# A minibinder against a ComF family protein

The starting design is a 66-residue helical minibinder that rests mainly on its second helix against a ComF family protein from Rheinheimera baltica. All structures and outcomes here come from computation, not from experiment.

Target: MHKPAFDTLLSVSYYKLPYQHWLQRWKFSHDLAAGDLLTQQLAAVVAQYQQQGGKLPDAILYVPMHRAKQRSRGFNPAEILAQQVAKQLKLPLLTVLYRPHQQQAQVGLSRKQRQRNLRKAFALSSQQPLPANVALVDDVVTTGATANTLCQLLRRHGVKHISLWTVAVTLFD

Starting design: SDKEKYLKKLKKIIKKIKKDPDNMPDYFLELYKVVKKNLKKKNNKKYIYKILKLILKYYKKWEEEQ

This is the structural model for those sequences.
Amino acid sequence: MHKPAFDTLLSVSYYKLPYQHWLQRWKFSHDLAAGDLLTQQLAAVVAQYQQQGGKLPDAILYVPMHRAKQRSRGFNPAEILAQQVAKQLKLPLLTVLYRPHQQQAQVGLSRKQRQRNLRKAFALSSQQPLPANVALVDDVVTTGATANTLCQLLRRHGVKHISLWTVAVTLFD
Amino acid sequence: SDKEKYLKKLKKIIKKIKKDPDNMPDYFLELYKVVKKNLKKKNNKKYIYKILKLILKYYKKWEEEQ
Repeated sequence: MHKPAFDTLLSVSYYKLPYQHWLQRWKFSHDLAAGDLLTQQLAAVVAQYQQQGGKLPDAILYVPMHRAKQRSRGFNPAEILAQQVAKQLKLPLLTVLYRPHQQQAQVGLSRKQRQRNLRKAFALSSQQPLPANVALVDDVVTTGATANTLCQLLRRHGVKHISLWTVAVTLFD
Repeated sequence: SDKEKYLKKLKKIIKKIKKDPDNMPDYFLELYKVVKKNLKKKNNKKYIYKILKLILKYYKKWEEEQ
């Protein structure tokens, strides 16, 4: 049994209609109203969590996007979500996570080689200590492998509590 | 009045949702745009959230009746 690396999960919905459609309109059709709608829903979920006695993080981070996807799409949905939610909640946004290189040669690799490549897929751009309590924002969470890798990186740098904030989680697994 | 024009626009979009449910997510975006424009005067984001919850509740009821 694999234990999640994050401590708290806040999600607007499962990856289904209408959220599935609104995410697609935003990401692939550049419908800014869809992005704004989803941002407001995520902010509302976090605000409700706080109202029920949940503790807000000291800072917000987001999952960095693959270089190739960023070139074709022109924006990172996770970054936009994090920026807008941080603004509405008046919380610091940390832009220290990045992808140093895209690892396209994944075909033919063993499981151990894929795990090592995933650990190398992310880095921190700052030597400064991270706050103990952070939120990590992503637009959609599937298997959780990316989130777990990032959580492990953050814990190695002193983070003690990690909340995962997302618009949608997949219904599979 | 401005209020009557606003309610007329909302009623039109709700009729579109009932008539053409397969395009409901796009009609929700249309409805959201109208609500957001009108609520800017009040700067009250709680009403946007309330209306979105109501629209999703209506959508769920429609799905259950199919």

Binder P25, F28 and L29 gather around target W22, and binder D26 pairs with target H21 and R25. Binder Y32 and K36 engage target D36, K33 lies against target A33, and helix 3 lends L52 to target L37. Mutations always refer to the binder, and the starting design is the first lead.

1. In helix 3, Y49 has no steady target contact and Y59 grazes target L17. Do you think Y49Q with Y59F pushes affinity up or down? Up, by prediction, and this design becomes the current lead. Q49 stays free, but F59 packs against target P18, Y19 and W22, and binder W62 reaches target P18. Losing the hydroxyl plausibly suits this ring-rich patch, though neither mutation is tested alone.

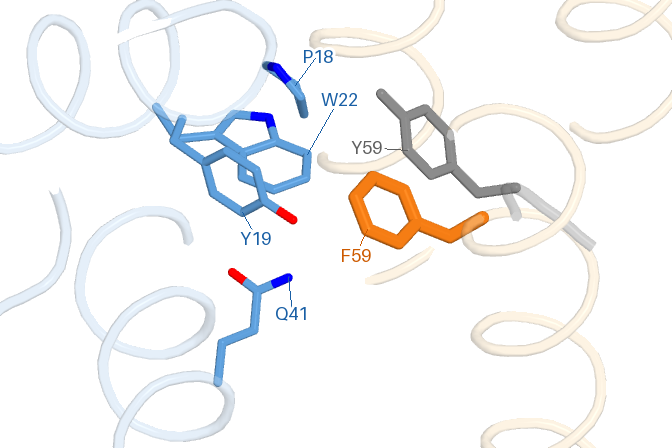
Y59F beside target P18, Y19, W22 and Q41, with the old side chain gray, the new one orange and target residues blue. In every panel, a dashed line is a polar contact in that particular model; only those that persist from model to model count as bonds in the text.

2. E63, in helix 3, hydrogen-bonds to target Y19. Suppose E63Q were present: would the binder be poorer? No, it is predicted to be better, and it takes the lead. Q63 only brushes target P18 and Y19, and binder F59 loses target Y19. The contacts do not explain the gain, but a neutral amide may be easier to shield from water than a charge.

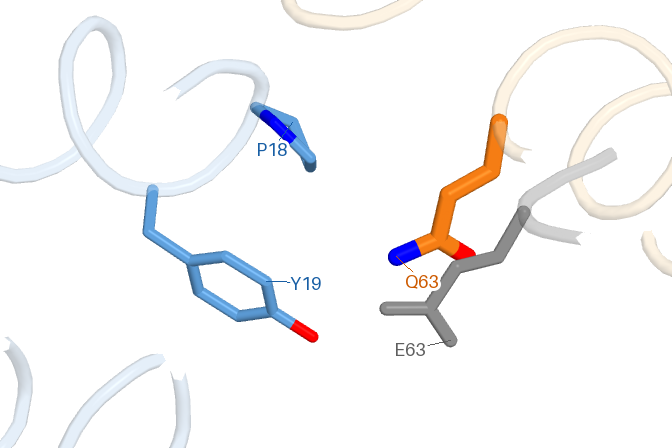
E63Q with target P18 and Y19.

3. Loop residue D22 and helix 3 residues K45 and K53 make no lasting target contact. Which binds more strongly, a design with D22E, K45Q and K53V or the current lead? The lead, according to the prediction. The replacements make no lasting contact either, leaving the decline unexplained.

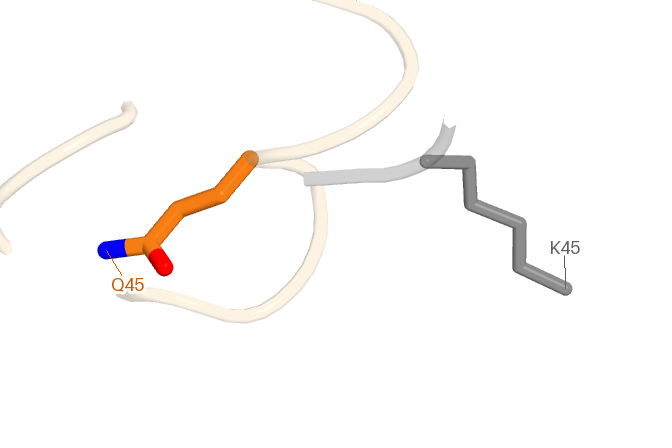
K45Q, with no target residue near enough to draw.

4. In helix 2, D26 packs and hydrogen-bonds with target H21 and forms a salt bridge with target R25. Y32 hydrogen-bonds to target D36 and lies against target D36 and L37. Does D26N with Y32H hurt binding? Yes, modelled binding weakens, and both are dropped. The two hydrogen bonds survive, but neutral N26 loses the salt bridge and the smaller H32 packs only against target L37. Binder K33 also loses a salt bridge with target D31. Any of these losses could contribute.

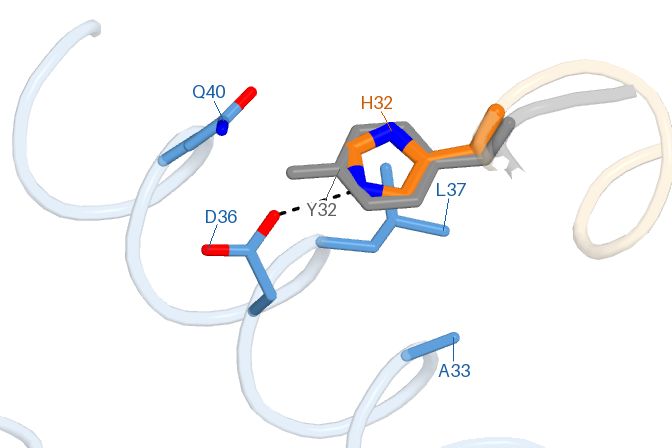
Y32H with target A33, D36, L37 and Q40.

5. P25, in helix 2, nestles against target P18 and H21, and its backbone hydrogen-bonds to target W22. L56, in helix 3, has no steady contact. Would P25I with L56H make the binder better? Probably not; the prediction is far worse, and the lead stands. No reliable bound arrangement emerges, so there are no contacts to read. Branched isoleucine may crowd the space at position 25, but this pair cannot assign blame.

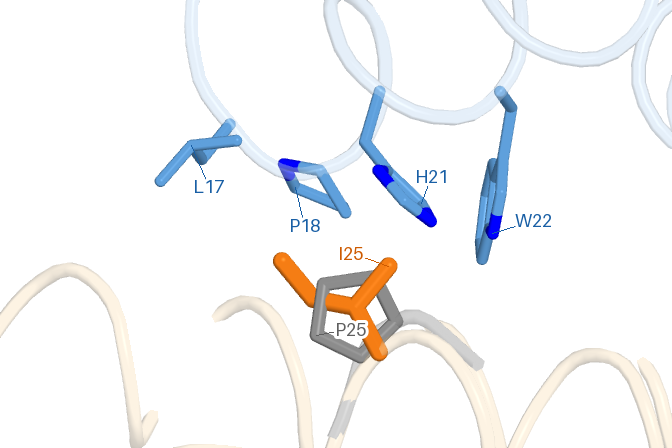
P25I with target L17, P18, H21 and W22.

6. Q66, the binder's last residue, just reaches target L17. Relative to the current lead, would Q66L be expected to raise or lower binding? Lower it, most likely by a lot, so glutamine stays. L66 finds no steady contact. Leucine may be poorly suited to an exposed tail, though losing so faint a contact hardly explains the size of the fall.

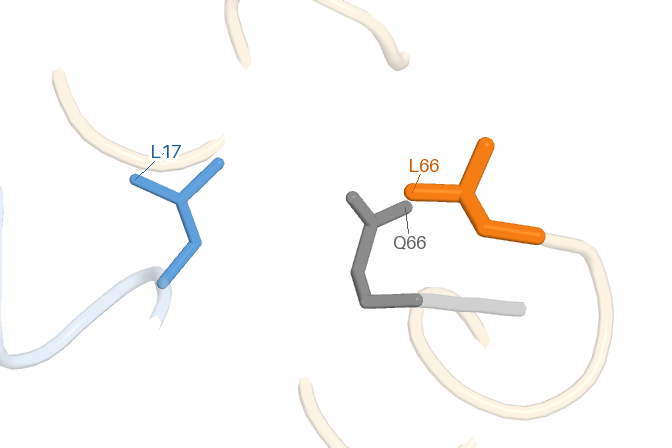
Q66L with target L17.

7. Neither K45 nor K57 of helix 3 holds on to the target. Which way would you expect K45Q with K57E to move affinity? Down, the prediction says, and the lead is unchanged. The new residues stay free, while binder L29 loses target A33 and F59 loses target W22. Any effect is presumably indirect.

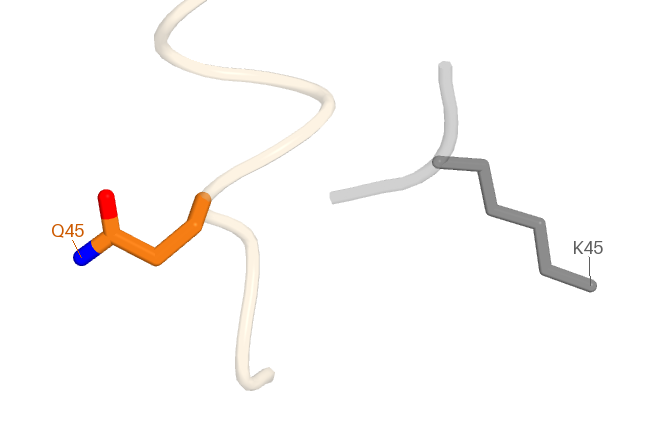
K45Q, with no target residue within drawing range.

8. Loop residue N43, like K45, lacks a steady target contact. With N43G and K45Q present, would this be a poorer binder? Yes, it is computed to be poorer and is set aside. G43 stays free and Q45 skims target Q40 and Q88, but binder F59 loses target W22 and W62 loses target P18. Glycine may loosen the loop before helix 3. K45Q has now appeared in three weaker designs, though never alone.

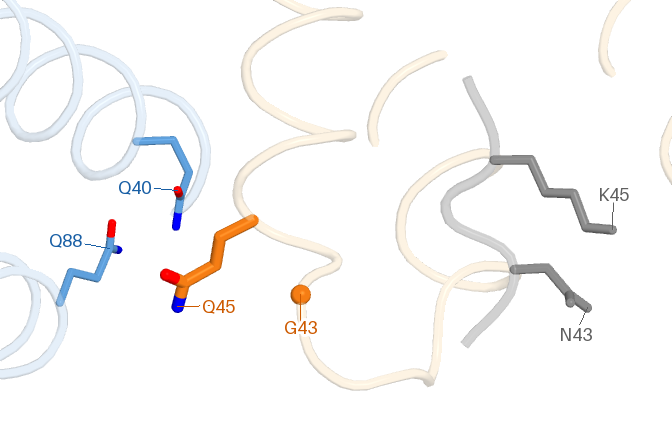
K45Q and N43G with target Q40 and Q88.

9. Q63 lightly touches target P18 and Y19, while N43 and helix 3's E64 have no steady contact. Rank N43G, Q63E and E64K together against the current lead: which is stronger? The lead, by a wide predicted margin. G43 and K64 stay free, and E63 forms a salt bridge with target K16 and packs against target Y19. The result fits the earlier preference for glutamine here, although three mutations share it.

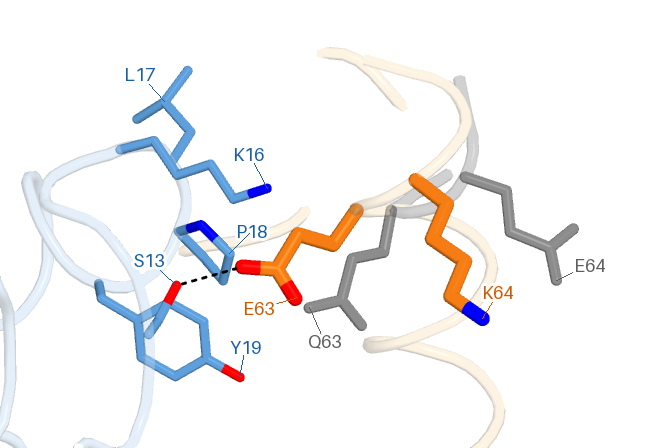
Q63E and E64K with target S13, K16, L17, P18 and Y19.

10. In the current lead, M24 of helix 2 and L52 and L56 of helix 3 have no steady target contact. Do M24I, L52A and L56H hurt binding? No, they are predicted to help greatly, and this design becomes the lead. I24 stays free. A52 packs against target Q40, and its backbone hydrogen-bonds to target Q41. H56 fits against target V12, Y19 and Q41, bonding to Y19 through both side chain and backbone. Binder I48 gains target Q40 and Q49 gains target A43 and A44, while F28 loses target W22 and L37.

The small alanine probably lets helix 3 settle closer, where histidine can both pack and bond, but no mutation is isolated. L56H is evidently tolerated here, which casts more suspicion on P25I in design 5.

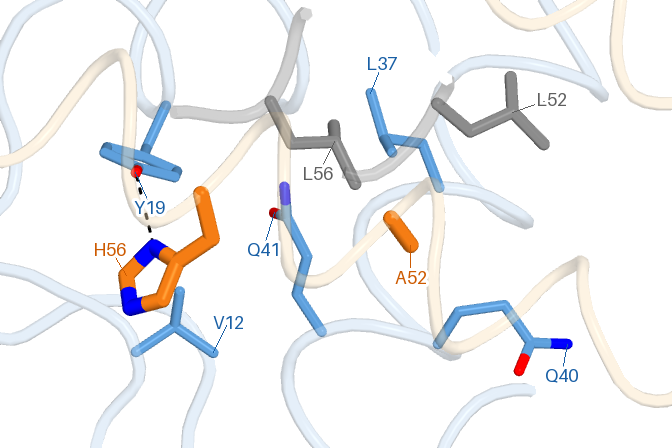
L56H and L52A with target V12, Y19, L37, Q40 and Q41.

11. Q63 now hydrogen-bonds to target S13 and the backbone of target L17, and packs against target K16 and P18. Would Q63E alone make the binder better? Probably not; it looks far worse in the prediction, and glutamine is retained. E63 gains a salt bridge with target K16 but loses both hydrogen bonds, and binder Q49 and H56 also shed contacts. An amide can donate hydrogen bonds where a carboxylate cannot, which likely matters more here than pairing charges.

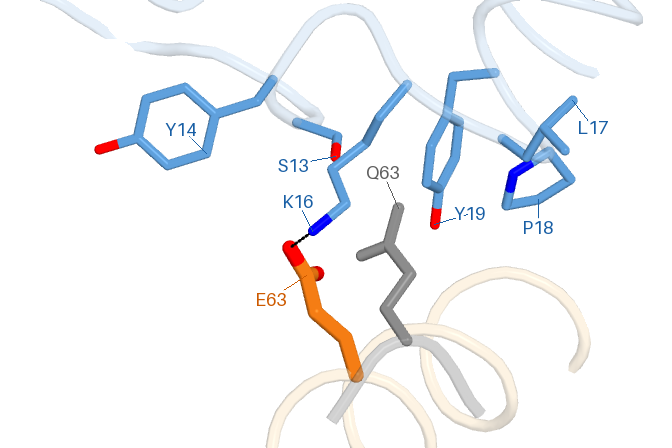
Q63E with target S13, Y14, K16, L17, P18 and Y19.

12. P25 still meets target P18, H21 and W22, and K53 of helix 3 rests on target A44. Would P25A with K53V be expected to raise or lower binding? Raise it, most likely, and both enter the lead. A25 keeps all of proline's contacts, while V53 only grazes target A44. Binder Q49 trades target A43 for packing and a hydrogen bond with target Q40, and F59 regains target Y19. A small residue seems sufficient at 25, but the credit cannot be divided.

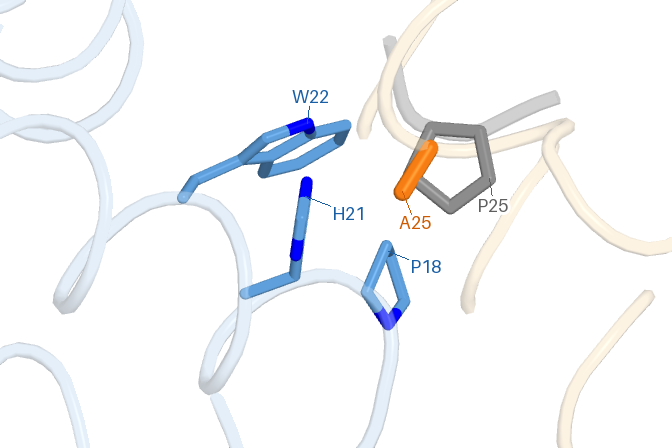
P25A with target P18, H21 and W22.

13. A52 sits against target Q40, with its backbone bonded to target Q41. What is your guess for A52P: affinity up or down? Sharply down, as modelled, so alanine remains. P52 keeps both contacts and adds target L37, but binder Q49 lets go of target Q40 and A44. Proline lacks the backbone NH that a helix needs, and probably distorts this stretch.

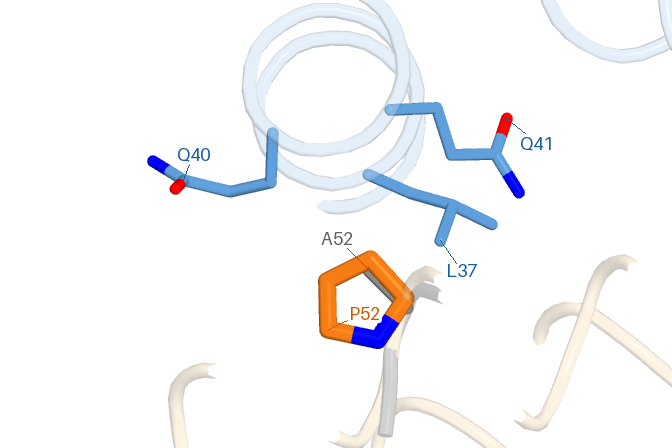
A52P with target L37, Q40 and Q41.

14. I55, in helix 3, packs against target W22. Suppose it became I55P: would the binder be poorer? Yes, far poorer by prediction, and the lead holds. P55 still meets target W22, but binder H56 loses target V12 and its backbone bond to target Y19, and Q49 loses its bond to target Q40. A mid-helix proline likely displaces its neighbors.

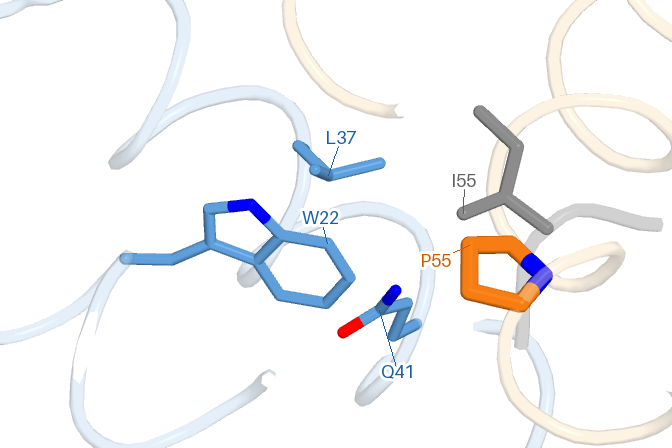
I55P with target W22, L37 and Q41.

15. F59 covers target P18, Y19 and W22, and adjacent K60 skims target Y19. Which binds more strongly, the current lead or a design with F59R and K60R? The lead is computed to be much stronger. R59 hydrogen-bonds to the backbone of target V12 and keeps target Y19, but gives up P18 and W22. R60 has no steady contact, and binder Q49 loses target Q40 and A44. Putting a charge in place of a well-packed ring is the likelier cause.

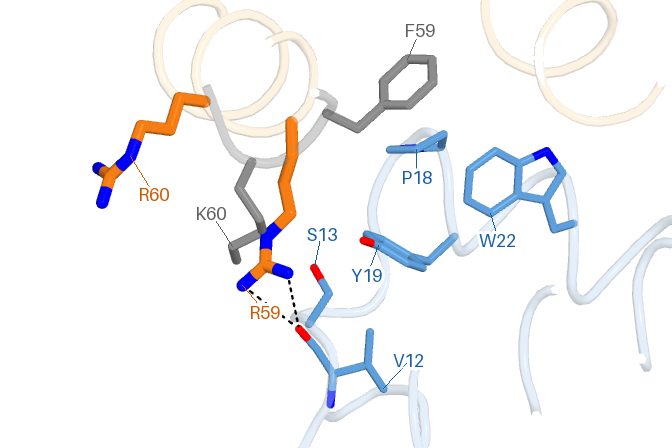
F59R and K60R with target V12, S13, P18, Y19 and W22.

16. K60 has only that glancing contact with target Y19. Does K60F hurt binding? Yes, predicted binding falls, and lysine is kept. F60 touches target Y19 just as faintly, and binder W62 loses target L17. The ring apparently finds no pocket to fill.

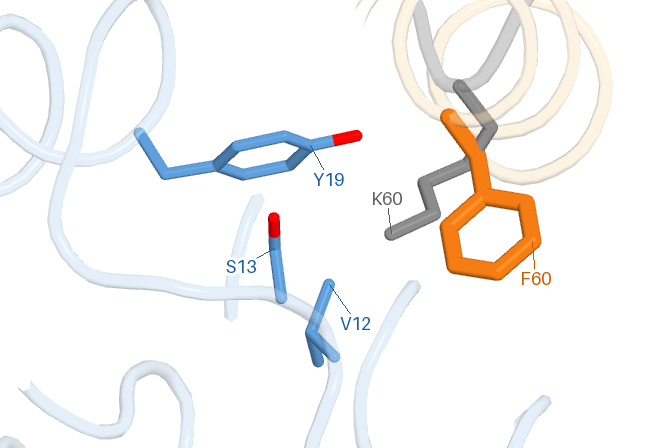
K60F with target V12, S13 and Y19.

17. Y32 hydrogen-bonds to target D36 and packs against target L37. Would Y32R improve the binder? Probably not; it is predicted to be far worse and is discarded. R32 forms a salt bridge with target D36 but loses L37. The binder shifts, and its A25 leaves target P18, H21 and W22. Tyrosine's combination of a broad ring and a hydroxyl may hold helix 2 in place.

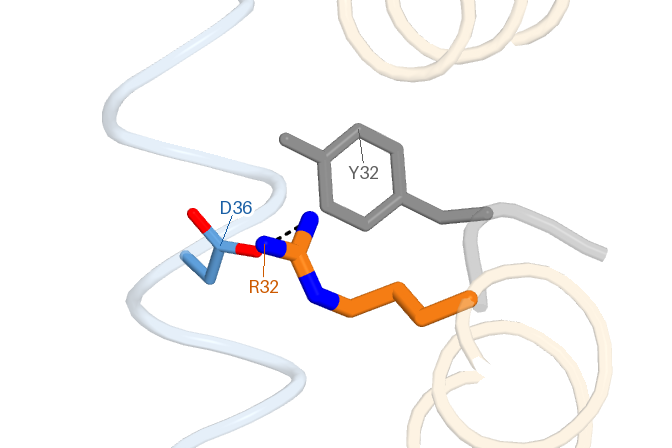
Y32R with target D36.

The best design overall is design 12, which carries M24I, P25A, Y49Q, L52A, K53V, L56H, Y59F and E63Q. Its modelled interface is confident, and it is predicted to bind far better than the start.

Final design: SDKEKYLKKLKKIIKKIKKDPDNIADYFLELYKVVKKNLKKKNNKKYIQKIAVLIHKYFKKWQEEQ

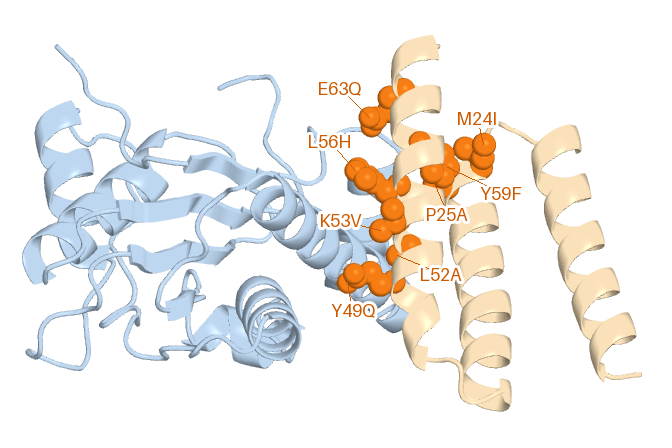
The final complex, with the target pale blue, the binder pale orange and side chains that differ from the start as orange spheres.

The predictions favor a binder that engages this target with two helices. On helix 2, they favor a small residue at 25 beside target P18, H21 and W22, aspartate at 26 for target H21 and R25, and tyrosine at 32 for target D36 and L37. Binder L29 adds nonpolar packing against target W22, while K33 and K36 pair with target D31 and D36.

On helix 3, the favored designs place Q49 and a small A52 against target Q40, H56 at target Y19, and nonpolar I55, F59 and W62 over target L17, P18, Y19 and W22. Position 63 does best with a neutral amide that bonds to target S13 and the L17 backbone. Only the preferences at 32, 52, 55, 60, 63 and 66 rest on single mutations; the others come from combinations or modelled contacts.

The predictions argue against proline within helix 3, large hydrophobic residues at 60 or 66, and probably bulk at 25 or charge at 59. They also disfavor giving up packing or hydrogen bonds for a new salt bridge, as at 32 and 63.